The target is a DUF7878 domain-containing protein from Dulcicalothrix desertica. Its site is built largely from loops, with help from strands and helices, and mixes many acidic side chains with aromatic patches and a few basic residues.

Target sequence: MYAKRKLDNMECISPKLNFSFTNVIVLFETGGCKMLADVEGDLKITLGEKFFFDEEYILLLELAITLIKWINKIESGEIVDFYYESMDYEDEPILAFKVNTDSTWHLFSVWQNFNDSSHIFLEELIQSTKAFITHLAAHLTTNLNIDISNINVESHRFVGWVETHKNL

The starting binder was a 64-residue minibinder that met this site with two helices: MRTKEEIEKLIAILWAIHRALKEKVREARKEKTKKSLKEIEEYLAIIFPVKKQIFKLYDELEKL

Predicted complex (target, then binder):
């Protein structure tokens, strides 16, 4: 599955990107920033028809909050790579979006199933990650009675907690 | 153990243990054998109380 647009009188093709999750588990039903360490599930990322990423026990809410921060930066006009490290794992990055010289993007993960050399449109990347965030939030509300709308993305406690783990 | 620094060191140690066990689960999943599935259950049984203890230490840290 592909998206097309013209760039400098050339037709460019971006593979369709999809984030999906299953088997969401919330073990301790804690509130606040602890939920970032407590909401996990299976994450699959497809590029076109191929599974780029297929892992269990991913901190889905931690990923979602990290994505929100990156999306906010992109929408404010910044062009910065996305780089996701998880408090659950030493391996890094679990997932990254890297900008190419032609302003398209590619995926990277230390756990990737294949090397991504594609040219993903930023709009596709933003739309697919927003869809993931929206779907996860709806799932938590609908199926687990968890409302994440009050989680402060820029919470000083969350930032300090993550930095403490990385520096110790 | 009652100072901020002592609590933070304990948290770091428990997170290191947690990450090591999580990697063992990931490795065992790749084998997809009856033995490896049993190993995953054993590792998860340790992971659960370790993470619970980490959360208790964060509660203690919040009270300082």
């Amino acid at each position: 599955m592909y998206a097309k647009r013209k760039l400098d009188n050339m037709e460019c093709i971006s593979p369709k990107l999809n984030f999906s999750f299953t088997n969401v588990i919330v073990l301790f039903e804690t509130g606040g920033c602890k939920m970032l360490a407590d909401v996990e599930g299976d994450l699959k990322i497809t590029l076109g028809e191929k599974f780029f990423f297929d892992e269990e026990y991913i901190l889905l809410l931690e990923l979602a909050i990290t994505l929100i921060k990156w999306i906010n930066k992109i929408e404010s006009g910044e062009i910065v790579d996305f780089y996701y490290e998880s408090m659950d794992y030493e391996d890094e990055p679990i997932l990254a979006f890297k900008v190419n010289t032609d302003s398209t993007w590619h995926l990277f993960s230390v756990w990737q199933n294949f090397n991504d050399s594609s040219h993903i449109f930023l709009e596709e990347l933003i739309q697919s990650t927003k869809a993931f965030i929206t779907h996860l939030a709806a799932h938590l509300t609908t199926n687990l009675n968890i409302d994440i709308s009050n989680i402060n993305v820029e919470s000083h406690r969350f930032v300090g907690w993550v930095e403490t783990h990385k520096n110790l | 153990m009652r100072t901020k620094e002592e609590i933070e060191k304990l948290i770091a140690i428990l997170w290191a243990i947690h990450r090591a066990l999580k990697e063992k689960v990931r490795e065992a999943r790749k084998e997809k054998t009856k033995k490896s599935l049993k190993e995953i259950e054993e590792y998860l049984a340790i992971i659960f109380p370790v993470k619970k203890q980490i959360f208790k230490l964060y509660d203690e840290l919040e009270k300082l």

All structures and outcomes here were predicted by computer, and none was checked in the lab. Each design made swaps in the best binder so far, called the reference, which was initially the starting sequence.

The first design was Phe48Leu/Phe55Lys/Tyr58Phe, all on the binder's second helix. Phe48 had rested on the target's Leu27 and Phe28, Phe55 on its Phe28, Thr30, Lys34, Ala37 and Asp38, and Tyr58 on its Trp161. The combination was computed to be strongly unfavorable. No reliable binding arrangement emerged. Replacing a broadly packed ring with a positive charge near target Lys34 was a plausible cause, though no swap was isolated.

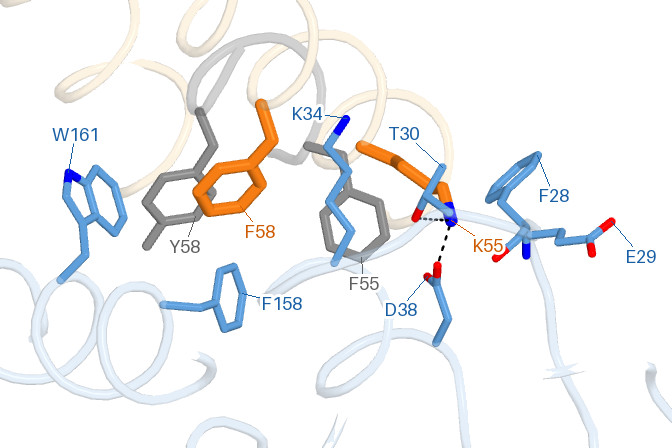
Phe55Lys and Tyr58Phe near target Phe28, Lys34 and Trp161, with old side chains in gray, new ones in orange and target residues in blue. In every panel, a dashed line is a polar contact in that particular model; some don't hold up in repeat predictions, and the text doesn't count them.

Next came His18Asn/Arg19Trp/Ile54Met/Lys63Ala. His18 had touched target Asp88. Arg19 had lain along the target's Asp88, Tyr89 and Glu90, hydrogen-bonding to its Met87 backbone and forming a salt bridge with Glu90. The other two had no lasting contacts. This design underperformed the reference in silico. Asn18 hydrogen-bonded to Asp88, and Trp19 kept the packing and backbone bond but lost the salt bridge. Removing a positive charge beside this acidic loop may have been the cost.

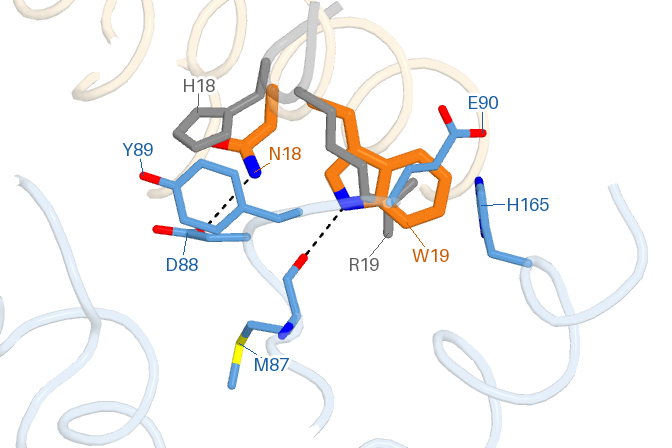
Arg19Trp and His18Asn beside the target's Met87, Asp88, Tyr89 and Glu90.

Lys51Met changed a single residue, one that had packed against target Phe28 and Ala37, hydrogen-bonded to the Ala37 backbone and paired with target Asp88. The swap was computed to be highly unfavorable, and the binder's placement became uncertain. Methionine has a similar shape but no charged amino group, which suggested that lysine's polar contacts mattered.

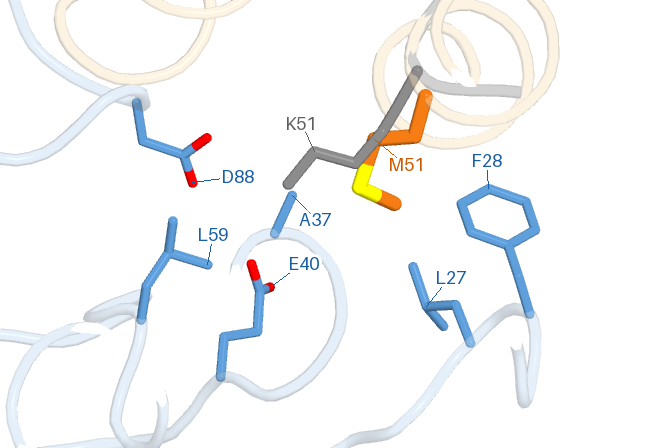
Lys51Met laid onto the reference pose, near target Phe28, Ala37 and Asp88.

In Lys22Met/Phe55Tyr/Asp59Ser/Glu62Gln, the swaps spanned both helices. Lys22 had formed salt bridges with target Glu40 and Asp88 and touched Tyr89. Phe55 had covered the patch around target Lys34, Asp59 had paired with that lysine, and Glu62 had no steady partner. The design underperformed badly in silico, without a trustworthy complex. Neutralizing salt bridges on both helices could explain it.

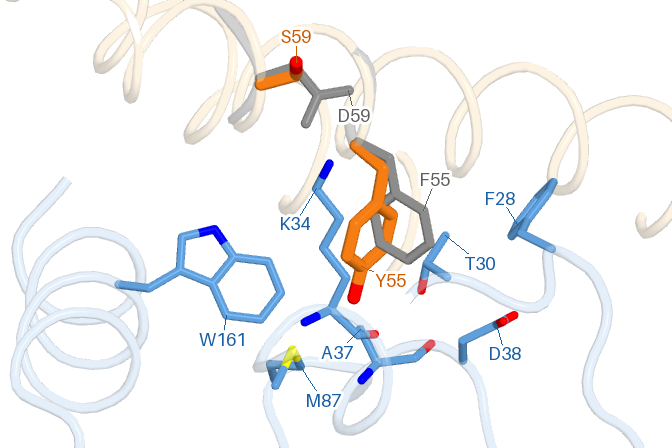
Phe55Tyr and Asp59Ser overlaid on the reference pose, with target Phe28, Lys34 and Asp38.

Lys22Arg/Phe48Asp/Tyr58Gln/Glu62Asp altered the lysine that bridged target Glu40 and Asp88, the rings lying on target Leu27, Phe28 and Trp161, and the unengaged Glu62. The computed effect was very unfavorable. The binder could not be placed with confidence, perhaps because Asp48 put a charge against hydrophobic side chains.

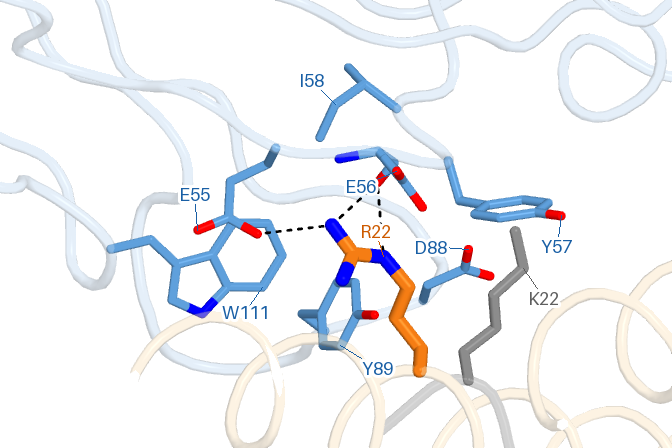
Lys22Arg with the target's Tyr57, Asp88 and Tyr89.

The design Lys22His/Arg29Lys/Phe55Trp revisited the same bridging lysine and the ring beside target Phe28 and Ala37, along with Arg29, a salt-bridge partner of target Glu56. It underperformed by a wide margin in silico and gave no dependable contacts. A short, mostly neutral histidine may have served the acids poorly, or tryptophan may have been too bulky.

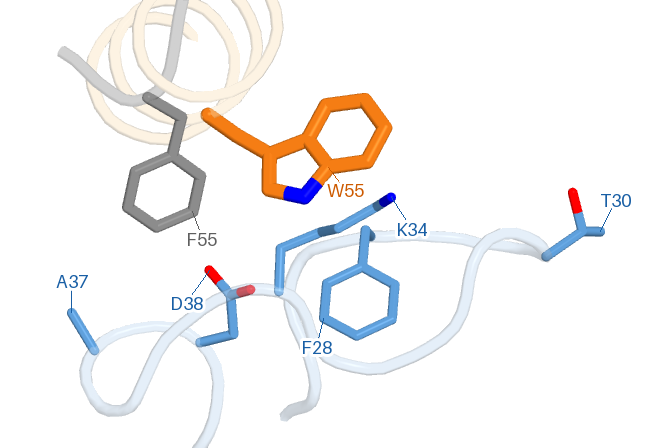
Phe55Trp among the target's Phe28, Thr30, Lys34, Ala37 and Asp38.

Arg19Thr/Arg29Tyr/Phe48Met replaced the arginines facing the target's Met87 loop and Glu56, plus the ring on its Leu27 and Phe28. These swaps were computed to be strongly unfavorable. The binding geometry was unresolved, but giving up two positive charges against an acidic surface was a likely contributor.

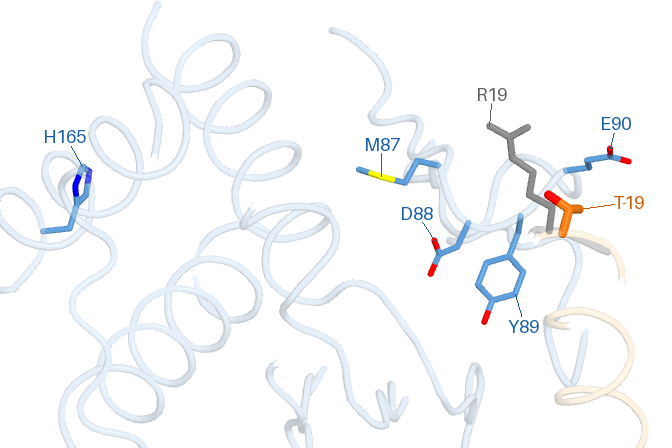
Arg19Thr beside the target loop from Met87 to Glu90.

Then came Arg26Gln/Tyr58Phe/Asp59Leu/Glu62Gln. Arg26 had paired with target Glu55 and leaned on Trp111, Tyr58 and Asp59 had met target Trp161 and Lys34, and Glu62 had been free. In silico, the design fell far below the reference. No convincing complex formed, possibly because two salt-bridging side chains became neutral together.

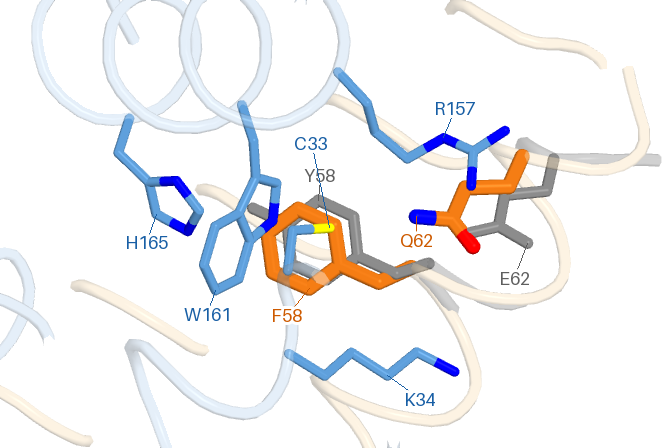
Tyr58Phe and Glu62Gln placed on the reference pose, near target Lys34, Arg157 and Trp161.

Lys22Arg was also tried alone, at the position contacting target Glu40, Asp88 and Tyr89. It outperformed the starting binder in silico and became the reference. Arg22 kept the same partners. Elsewhere, binder Arg29 gained a salt bridge to target Glu55, while Phe48 and Phe55 lost contact with target Phe28, and Phe55 with Thr30 too. The longer side chain may have shifted the binder's seating, though its own contacts did not explain the gain.

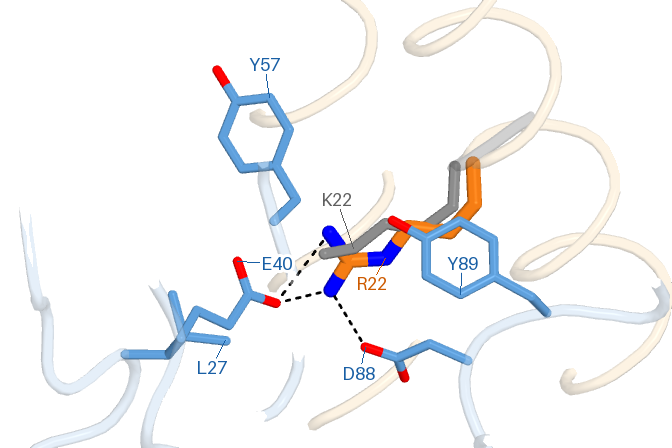
Lys22Arg facing the target's Glu40, Asp88 and Tyr89.

With Arg22 carried forward, Lys51Val replaced the lysine that contacted target Phe28, Ala37 and Asp88. It was computed to be very unfavorable, leaving the docking in doubt. Like methionine, valine can supply neither the side-chain hydrogen bond nor the salt bridge, again pointing to lysine's charged tip.

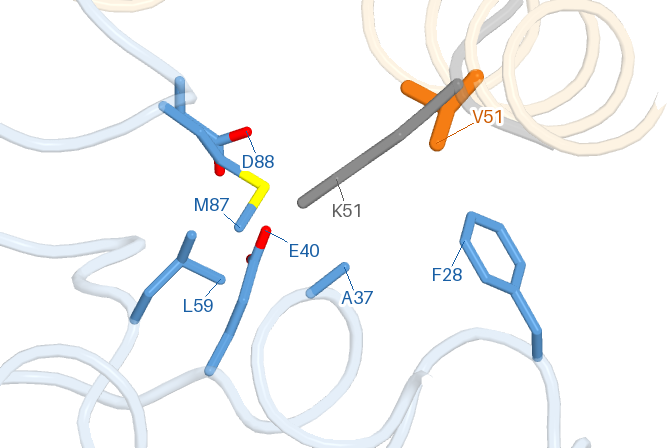
Lys51Val superimposed on the reference pose, with target Phe28, Ala37 and Asp88.

Trp15Leu/His18Lys/Arg22Tyr/Glu23Arg reworked the first helix. Trp15 had touched target Met87, His18 had hydrogen-bonded to target Asp88, Arg22 had bridged that acid and Glu40, and Glu23 had sat near the like-charged target Asp91. The set greatly underperformed in silico and yielded no credible arrangement. As with methionine and histidine, losing the charge at binder position 22 was one suspect.

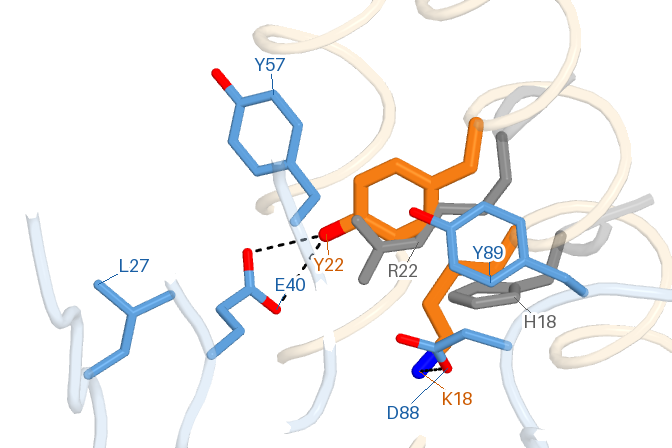
Arg22Tyr and His18Lys near the target's Glu40, Asp88 and Tyr89.

His18Asp changed only the histidine bonded to target Asp88. The result was computed to be strongly unfavorable, with no well-defined complex. Repulsion between the aspartates could have contributed, at least in this sequence background.

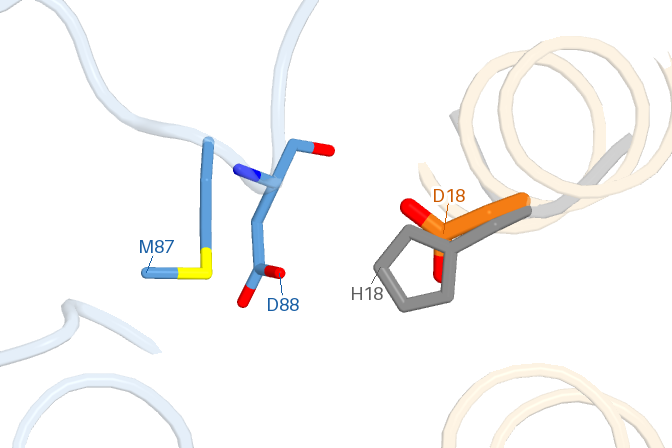
His18Asp laid onto the reference pose beside target Met87 and Asp88.

His18Tyr/Arg19Trp/Glu41Val exchanged two residues lying against the target's Asp88 loop and a glutamate with no regular contact. It underperformed severely in silico. The model offered no reliable interface to inspect, but both designs containing Trp19 had now lost ground, consistent with the loop preferring arginine.

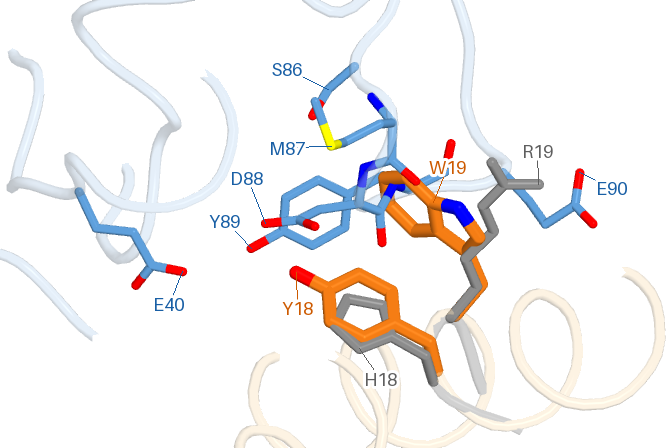
Arg19Trp and His18Tyr overlaid on the reference pose, along target Met87 to Glu90.

Arg22Lys/Phe48His/Tyr58Asp/Glu62Asp returned lysine to the position facing target Glu40 and Asp88. In the reference, Phe48 touched only target Leu27, and neither Tyr58 nor Glu62 had a stable partner. The combination was computed to be favorable, and all four swaps were carried forward. Lys22 kept the salt bridges, His48 packed against target Leu27 and Phe28, and Phe55 regained target Phe28 and Thr30, although Lys51 lost its packing against target Ala37. Asp58 formed salt bridges with target Lys34 and Arg157 and touched Phe158, while Asp62 also paired with Arg157. Matching this basic patch with acids probably helped, though the credit belonged to the set.

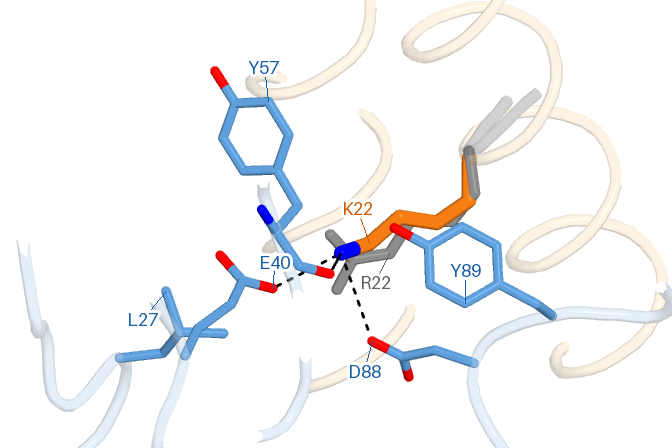
Arg22Lys with the target's Glu40, Asp88 and Tyr89.

His18Tyr/Arg19Lys/Lys52Asn/Phe55Val followed. His18 and Arg19 had met the target's Asp88 loop, Lys52 its Phe28, and Phe55 a broad patch now including target Phe158. This design heavily underperformed the reference in silico, and its position on the target was unclear. Valine may have been too small to stand in for the ring, among other possible causes.

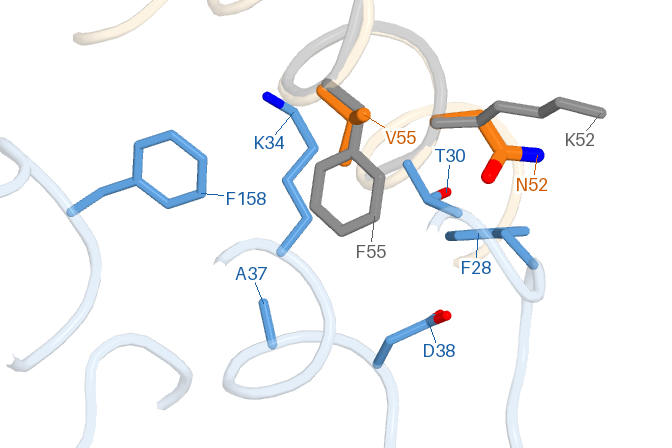
Phe55Val and Lys52Asn placed on the reference pose, near target Phe28, Lys34 and Phe158.

In His18Asp/Glu23Gly/Arg26His, the outgoing histidine had touched target Asp88, the glutamate had sat near target Asp91, and the arginine had contacted target Glu55 and Trp111. The trio outperformed the reference in silico and replaced it. His26 hydrogen-bonded to Glu55 and stayed against Trp111, Gly23 made no steady contact, and binder Arg19 added packing against target Met87. Asp18 sat close to the like-charged Asp88. Relieving repulsion at position 23 may have offset that, but the contacts did not settle why a swap so costly alone was tolerated here.

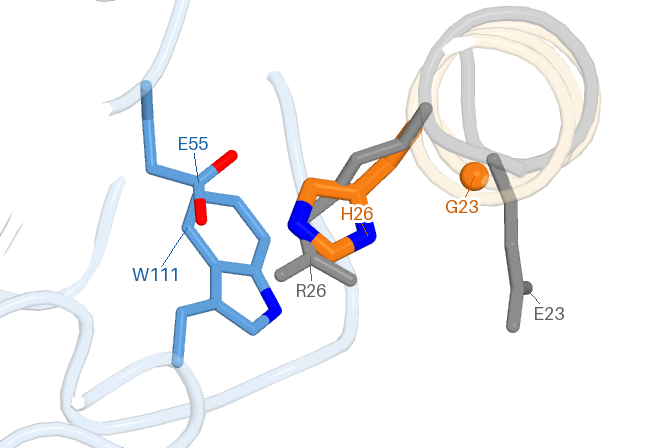
Arg26His and Glu23Gly near the target's Glu55 and Trp111.

On this background, Lys22Arg again replaced the lysine contacting target Glu40, Asp88 and Tyr89. It was computed to be about neutral, so the reference kept lysine. Arginine made the same contacts, suggesting that its earlier advantage depended on the surrounding sequence.

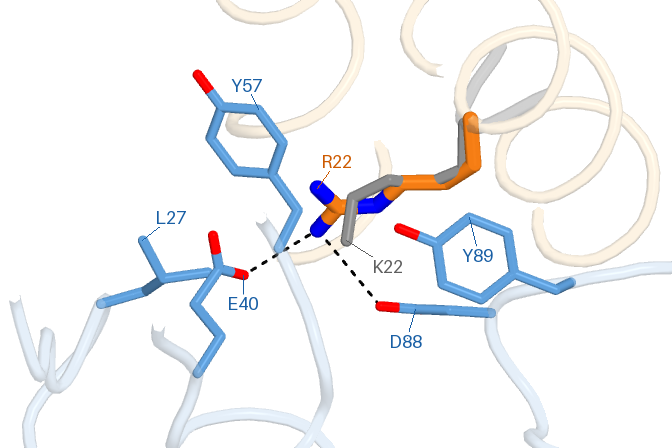
Lys22Arg among the target's Glu40, Tyr57, Asp88 and Tyr89.

The best design overall carried His18Asp/Glu23Gly/Arg26His/Phe48His/Tyr58Asp/Glu62Asp. It far outperformed the starting binder in silico and had a confidently predicted interface.

Final sequence: MRTKEEIEKLIAILWAIDRALKGKVHEARKEKTKKSLKEIEEYLAIIHPVKKQIFKLDDELDKL

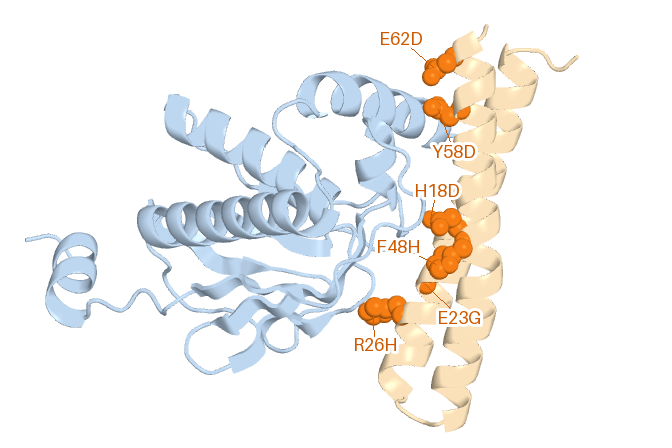
The final complex, with the target in pale blue, the binder in pale orange and side chains that differ from the start as orange spheres.

For this target, the predictions favored a binder that matched charge region by region. Positive side chains served the acidic surface: binder Arg19 along the target's Met87 to Glu90 loop, lysine or arginine at 22 against its Glu40 and Asp88, and Arg29 beside its Glu55 and Glu56. Binder Lys51, linking the target's Ala37 backbone and Asp88, had the clearest support from single swaps. Aspartates at binder positions 58, 59 and 62 suited the target's Lys34 and Arg157.

The favored packing came from binder Trp15 on target Met87, Val25 and Leu44 on target Tyr57, a phenylalanine or histidine ring at 48 on target Leu27, and Phe55 across the patch around target Phe28 and Ala37. The predictions argued against hydrophobic replacements for Lys51 and, less directly because those swaps came in groups, against neutralizing position 22 or replacing Arg19 or Phe55. Aspartate at 18 was strongly disfavored as a lone swap and was tolerated only alongside other changes.